Researcher: The surface this nanobody covers is a patch of helices and loops on a Pseudomonas ParB/sulfiredoxin domain-containing protein.

Target: MEHGYQIALRPICEVLQSEQVDPVNVTMLRESIIRAGHWLEPIIVERSQGIVMDGNHRFNAALQLGLKRVPCIQLDYTDPRVCVRHWQTGQAFEVARIFTTIARGEIFPYKTTRHAFDPALPVVAIPLEHLYA

Starting nanobody: QVQLQESGGGLVQAGSSLRLACAATGSLLSFRYMGWYRQAPGKQRGMVAIIASSGSANYADSVKGRFTISRDNAKNTVYLQMNSLKPEDTATYYCHAKEDNDLSSDLYSDEYWGQGTQVTVSS

Backbone model:
């Protein structure tokens, strides 16, 4: 059985930001992506609605770059490879709160949730020119 | 105070192989990924190969099937095996590392660069 993560290029318009971002961190990540000339670390999204699990800053960097698609790993929250905890306390975060918050058109404050993945997330090497179309 | 030291460059004929090594030294040697970039004269520096701490590796299209990146975590050393070298591979090769100060890839972490090692491939 395949136990690795699957990479998909998802239209950026289908991706929903889930947390506020630090604009300095967005800038630093955007510049790192430009230096690489490739997208290296996929954004992790909830499969059905495209809610970002990990990668809100990289999502904003992709918007600033004018990308049309982003490399994603798509997971359900029931997938044993992902868990979500409160950023500060490490206690389990109620997944239902994520869906209800995003459904209201809201996003969480910066550093609210922390997602962990096991096994470790892979790297990719997708040329940025492939992401503009 | 992380330092990256490249070795293994040189002048070779087309079709030859070279193996580059990059040793990382310092007090906290935990890297999310390490990799190799290259810069030919008059060109921008570009990614060649990357390997995560998990062993997950990836490559620029121009080197796929010819280059192999590997990592010895016990020695904090990354290698680039370069086979079937072409004149187009002539460049300064730089080791690169990204610090693992948070398992979330969404937070910027420090990046480190070596001083570079020259690879020249004659036709």
């Amino acid at each position: 059985m395949e136990h690795g993560y699957q990479i998909a290029l998802r239209p950026i318009c289908e991706v929903l930001q889930s947390e506020q971002v630090d604009p300095v961190n967005v800038t630093m990540l955007r510049e790192s992506i430009i230096r690489a000339g490739h997208w290296l670390e996929p954004i992790i999204v909830e499969r059905s609605q495209g809610i970002v699990m990990d990668g809100n800053h990289r999502f904003n960097a992709a918007l600033q770059l004018g990308l049309k698609r982003v490399p994603c790993i798509q997971l359900d929250y029931t997938d044993p490879r992902v868990c979500v905890r409160h950023w500060q306390t490490g206690q389990a975060f109620e997944v239902a709160r994520i869906f209800t918050t995003i459904a209201r058109g809201e996003i969480f404050p910066y550093k609210t949730t922390r997602h962990a993945f096991d096994p470790a997330l892979p790297v990719v090497a997708i040329p940025l020119e492939h992401l503009y179309a | 105070q992380v330092q990256l030291q490249e070795s293994g460059g040189g002048l070779v004929q087309a079709g030859s192989s070279l193996r580059l090594a990059c040793a990382a030294t310092g007090s906290l040697l935990s890297f999310r990924y390490m990799g190799w970039y290259r810069q030919a004269p008059g060109k921008q520096r570009g990614m060649v190969a990357i390997i995560a701490s998990s062993g997950s590796a990836n490559y620029a299209d121009s080197v796929k099937g010819r280059f192999t990146i590997s990592r010895d975590n016990a020695k904090n050393t990354v290698y680039l095996q370069m086979n079937s070298l072409k004149p187009e591979d002539t460049a300064t090769y730089y080791c690169h590392a990204k610090e693992d100060n948070d398992l979330s890839s969404d937070l910027y972490s420090d990046e480190y660069w070596g001083q570079g090692t020259q690879v020249t491939v004659s036709s």

Numbering is sequential along each chain. What sits where?

Modeller: The binder's CDR2 lies along the target's Pro122 to Ala125, and CDR1 meets target Leu40 and Glu41. CDR3 spans the target's helix around Ser32 and Arg35 and its Asp54 to Arg58 segment. All structures and outcomes here are computed predictions, not measurements.

Researcher: Each variant builds on the parent, the best design so far. Is K98R/D110P favourable?

Modeller: Yes, it is predicted to be, and it becomes the parent. In CDR3, Lys98 only grazes target Ser32, whereas Arg98 hydrogen-bonds to it, despite nearing the positive target Arg35. Position 110 has no steady contact either way, though proline may stiffen the loop. Either change could be responsible.

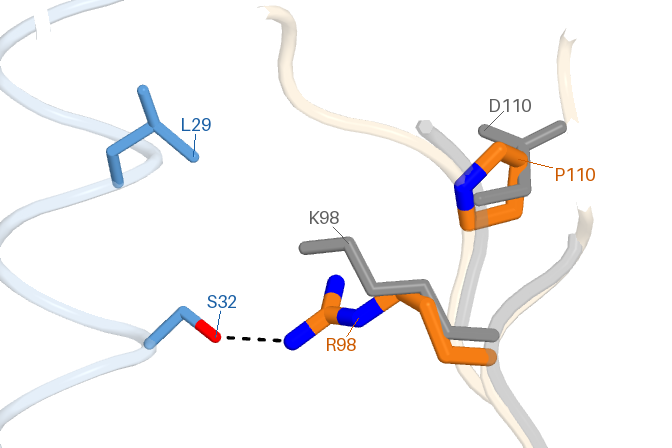
K98R/D110P near target Leu29 and Ser32, with old side chains gray, new ones orange and target residues blue. In every panel, a dashed line is a polar contact in that particular model; the description keeps to bonds found in a majority of the models.

Researcher: What does L103Q/E111Q do to binding?

Modeller: Decline, predicted to be large. In CDR3, Gln103 gives up leucine's packing against target Trp87. Gln111 resembles glutamate but lacks its charge, so the salt bridge to target Arg35 disappears. The parent stays.

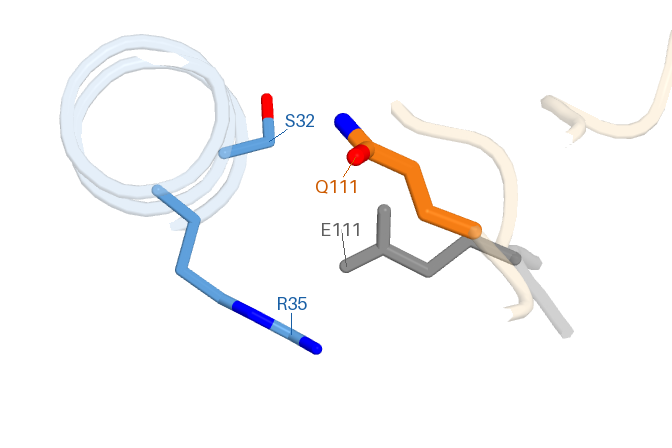
E111Q beside target Ser32 and Arg35.

Researcher: With N58G/Y108K, would binding remain the same?

Modeller: Yes, roughly, in the prediction, so the parent stands. Gly58 in CDR2 loses asparagine's hydrogen bond to the target's Val123 backbone. Lys108 in CDR3 keeps tyrosine's contact with target Met28 but loses Asn25 and Leu29. New framework contacts with target Arg35 and Ala36 may compensate.

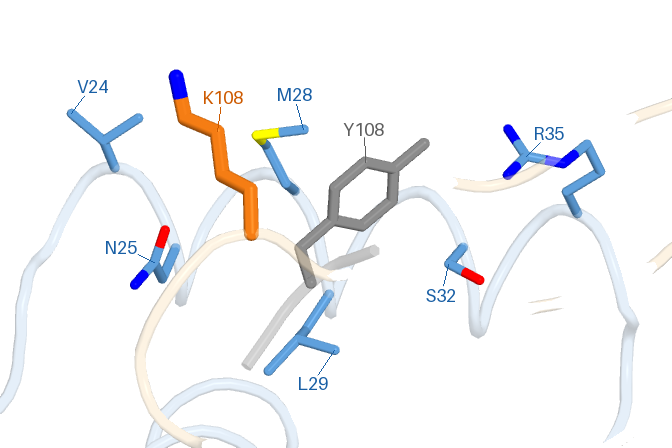
Y108K near target Asn25, Met28 and Leu29.

Researcher: How does A57M/E111F change engagement with the target?

Modeller: It greatly weakens predicted engagement. Ala57 in CDR2 brushes target Val123, while methionine finds no lasting contact. Phe111 rests against target Ser32 but cannot pair with Arg35, so that salt bridge is again a likely cost.

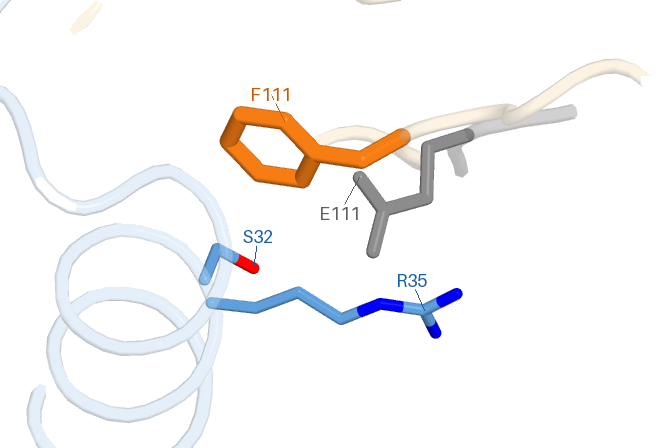
E111F beside target Ser32 and Arg35.

Researcher: Is R32Y/E111L a favourable change?

Modeller: No, it is predicted to be strongly unfavourable. The parent's Arg32, in CDR1, forms a salt bridge with target Glu41, and its Glu111 forms one with Arg35. Both charges are removed, but the variant cannot be placed reliably, so its contacts are unknown.

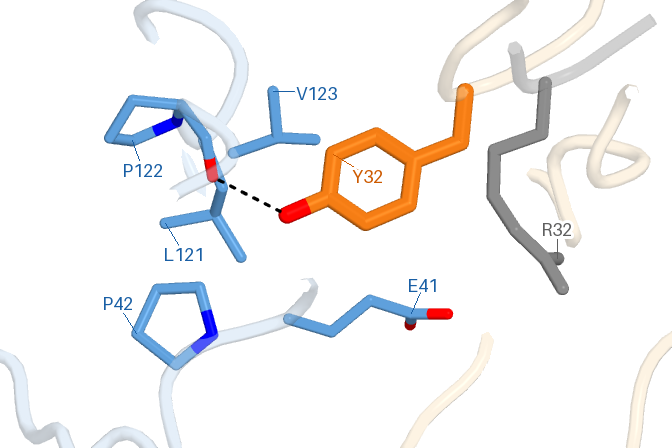
R32Y with target Glu41, Pro42 and Val123.

Researcher: What is the consequence of A52H/A57V?

Modeller: Decline, according to the model. His52 in CDR2 touches target Val123 as alanine does, while Val57 loses its light contact there. Binder Ser56 loses both its packing on target Pro122 and its hydrogen bond to the Val123 backbone. Extra bulk may push the loop away.

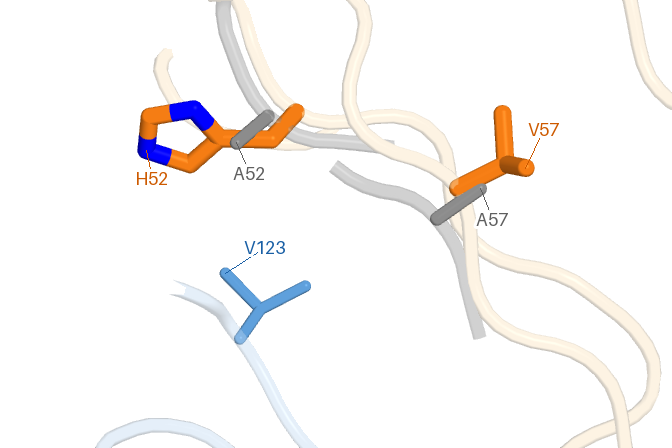
A52H/A57V beside target Val123.

Researcher: Would A52V/S54A leave binding the same?

Modeller: No, predicted binding decreases. Val52 still meets target Val123, and Ala54 drops serine's faint contacts with target Met1 and Ala120. Binder Ser56 loses the same interactions again, suggesting that position 52 has little spare room.

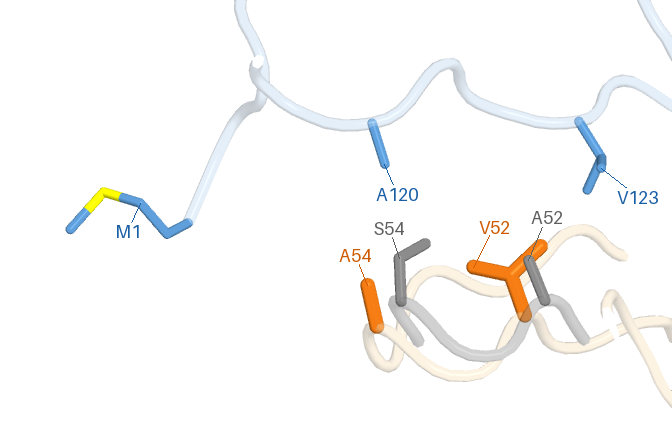
A52V/S54A with target Met1, Ala120 and Val123.

Researcher: What happens to engagement with D102K/L103N?

Modeller: It is predicted to stay about level, so the parent remains. Reversing the charge at CDR3 position 102 removes only a glancing contact with target Arg114. Asn103 lies against target Trp87 as leucine does, so a polar residue seems tolerated there.

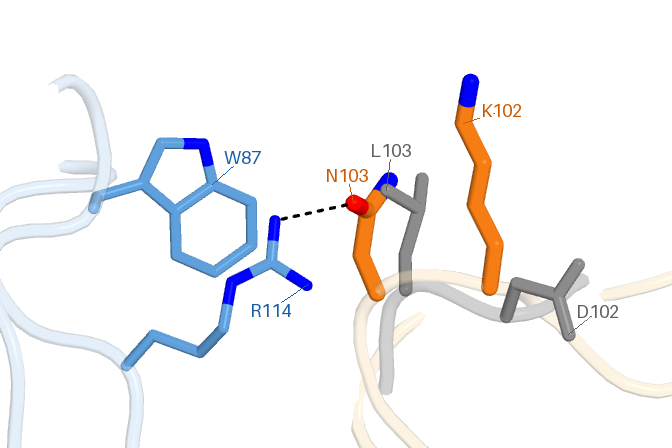
D102K/L103N near target Trp87 and Arg114.

Researcher: Does N58L/Y108M favour binding?

Modeller: No, the prediction is unfavourable. Leu58 packs against target Val123 and Val124 but cannot make asparagine's hydrogen bond. Met108 keeps target Met28 and Leu29 but loses the backbone bond to Asn25. Both bonds also vanish in the neutral N58G/Y108K, so the packing lost here by binder Ile50, Ala52 and Ser56 may matter more.

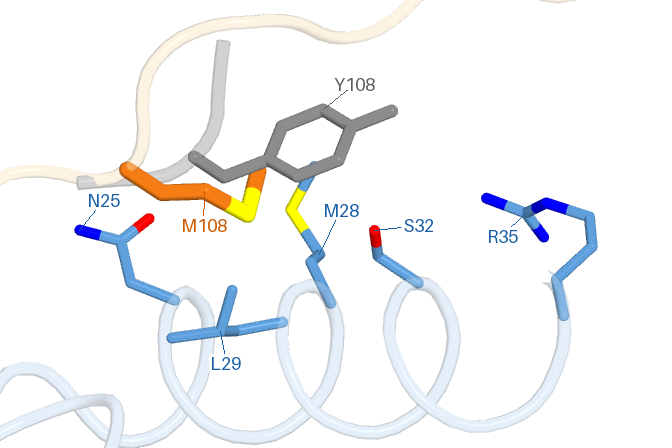
Y108M near target Asn25, Met28 and Leu29.

Researcher: How would you sum up R32L/Y108R?

Modeller: A steep predicted decline. Leu32 touches target Glu41 but cannot form arginine's salt bridge. Arg108 contacts target Asn25, abandoning tyrosine's hydrophobic partners, Met28 and Leu29. CDR2 packing also thins, and new salt bridges from binder Arg98 and Asp102 apparently fail to compensate.

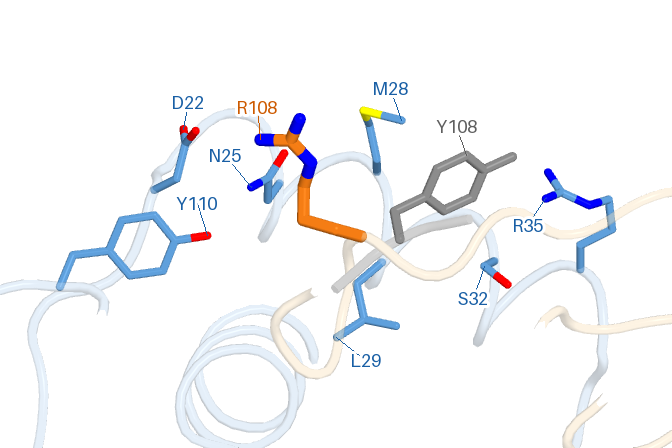
Y108R near target Asn25, Met28 and Leu29.

Researcher: If A52L/D106T were the only difference, would binding hold steady?

Modeller: No, it is expected to fall sharply. Asp106 in CDR3 hydrogen-bonds to the target backbone from Asn56 to Arg58 and forms a salt bridge with Arg58, a site suited to a carboxylate. Neutral threonine keeps little of that network. Leu52 still touches target Val123, but binder Ser56 again loses its hold, and the whole pose shifts.

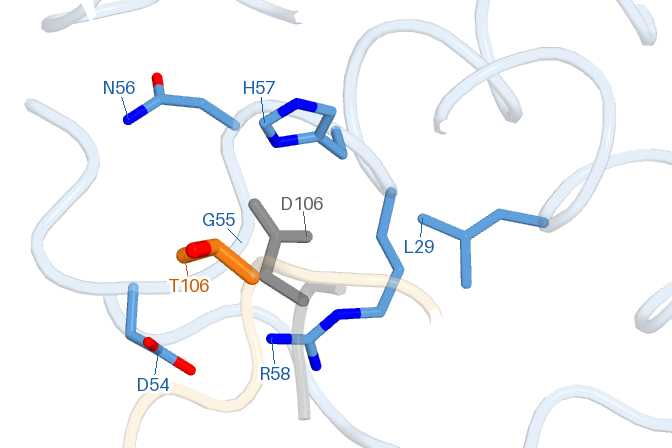
D106T beside the target's Asp54 to Arg58 segment.

Researcher: How does A57S/L103Q affect engagement?

Modeller: It strengthens predicted engagement, and this variant becomes the parent. Ser57 brushes target Val123 much as alanine does, while Gln103 trades target Trp87 for light contact with Lys111 and Arg114. Binder Met47 gains target Leu40, and Ala52 loses Val123. These contacts don't clearly explain the gain, but it points to E111Q as the likelier problem in L103Q/E111Q.

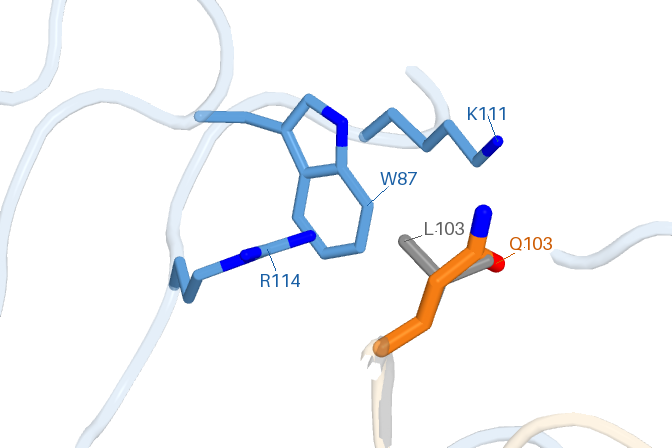
L103Q with target Trp87, Lys111 and Arg114.

Researcher: Is Y33L/I50W favourable?

Modeller: No, it is markedly unfavourable in the model. Tyr33 in CDR1 and Ile50 in CDR2 both pack against target Leu40. Leu33 keeps only target Glu41, Trp50 keeps Leu40 but loses Val123, and binder Met47 also comes off Leu40. This hydrophobic patch seems to depend on side-chain shape.

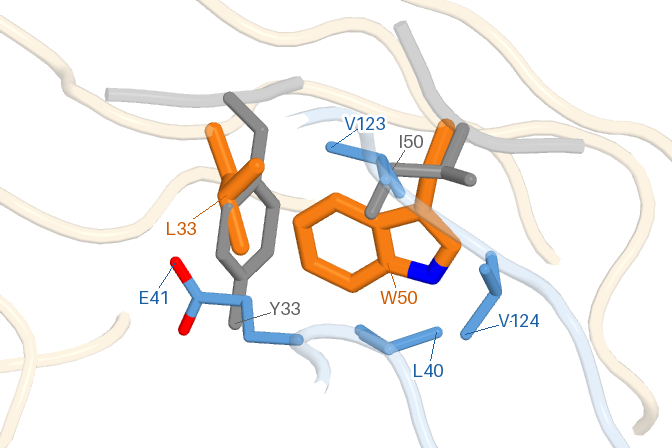
Y33L/I50W near target Leu40, Glu41 and Val123.

Researcher: And L29S/S109G?

Modeller: Improvement, as predicted, making it the parent. Binder position 29, in CDR1, has no steady contact before or after, and Gly109 in CDR3 gains only a graze of target Met28. Binder Arg32 gains packing on target Glu41, and Ser104 on Trp87, while Asp106 loses some hydrogen bonds. Glycine may let CDR3 resettle, but the cause is uncertain.

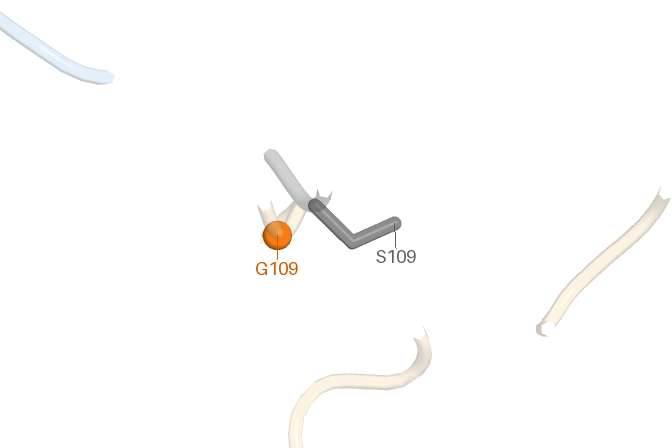
S109G, with no target residue close enough to be drawn.

Researcher: Would binding stay the same with S54T/G109R?

Modeller: No, predicted binding drops a long way. Thr54 loses serine's light contacts with target Ala120 and Leu121. Arg109 forms a salt bridge with target Glu41, but binder Arg32 loses its packing there. The arginines may compete, and a new salt bridge need not help overall.

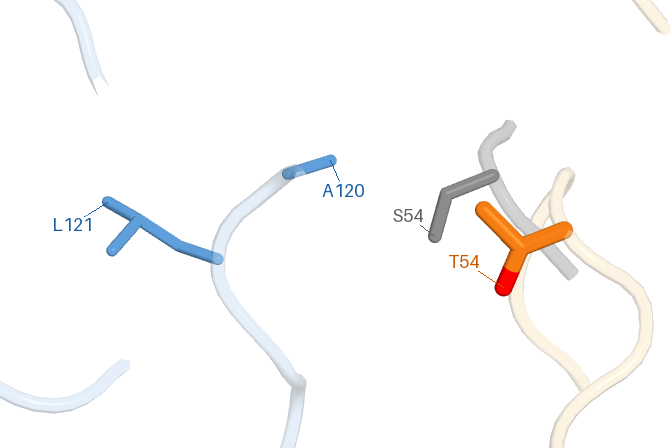
S54T beside target Ala120 and Leu121.

Researcher: What does R32K/L107N do to engagement?

Modeller: It weakens modelled engagement. Lys32 preserves the salt bridge and packing with target Glu41. In CDR3, Leu107 nestles against target Asn25, His57 and Tyr110, whereas polar asparagine makes no lasting contact, and neighbouring Tyr108 loses its bond to Asn25. That makes L107N the likelier cause.

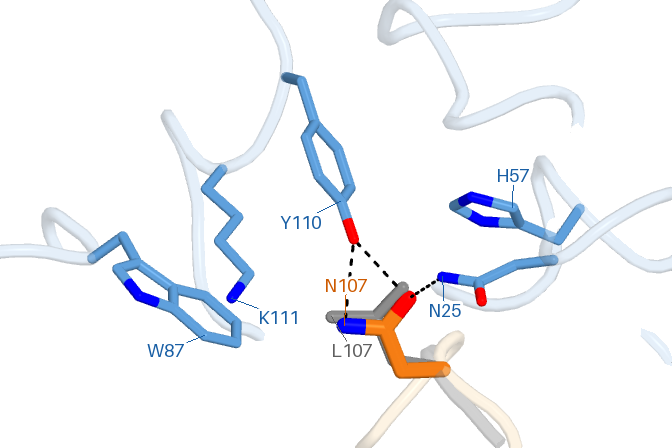
L107N near target Asn25, His57 and Tyr110.

Researcher: Which design is best overall?

Modeller: The one carrying K98R/D110P, A57S/L103Q and L29S/S109G. It is predicted to bind far better than the start, with a confidently modelled interface.

Its sequence: QVQLQESGGGLVQAGSSLRLACAATGSLSSFRYMGWYRQAPGKQRGMVAIIASSGSSNYADSVKGRFTISRDNAKNTVYLQMNSLKPEDTATYYCHAREDNDQSSDLYGPEYWGQGTQVTVSS

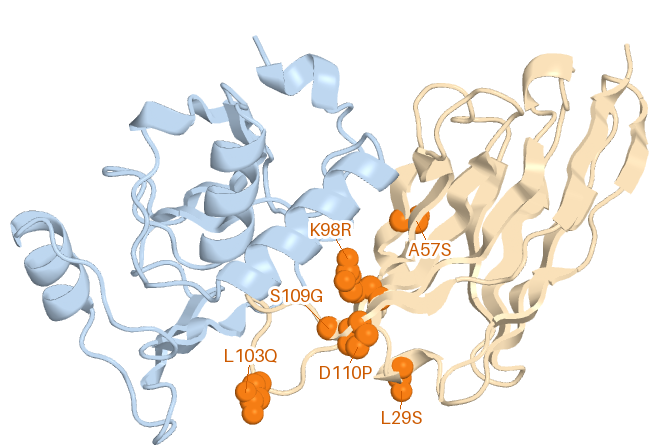
The final complex, with the target pale blue, the binder pale orange and the changed side chains as orange spheres.

Researcher: What does this target want from a binder?

Modeller: The predictions favour a negative charge at binder position 111 for target Arg35, a positive one at 32 for target Glu41, and Asp106 hydrogen-bonding around target His57. They favour Tyr33, Met47 and Ile50 against target Leu40, and hydrophobic Leu107 against target His57 and Tyr110. Small residues at 52 and 57 appear to keep binder Ser56 on the target's Val123 backbone. Arg98 and Gln103 add polar contacts, with flexible Gly109 nearby.

They disfavour neutralising those charges, enlarging 50 or 52, making 107 polar, or putting arginine at 108 or 109. Because changes come in pairs, each single-position preference remains an inference.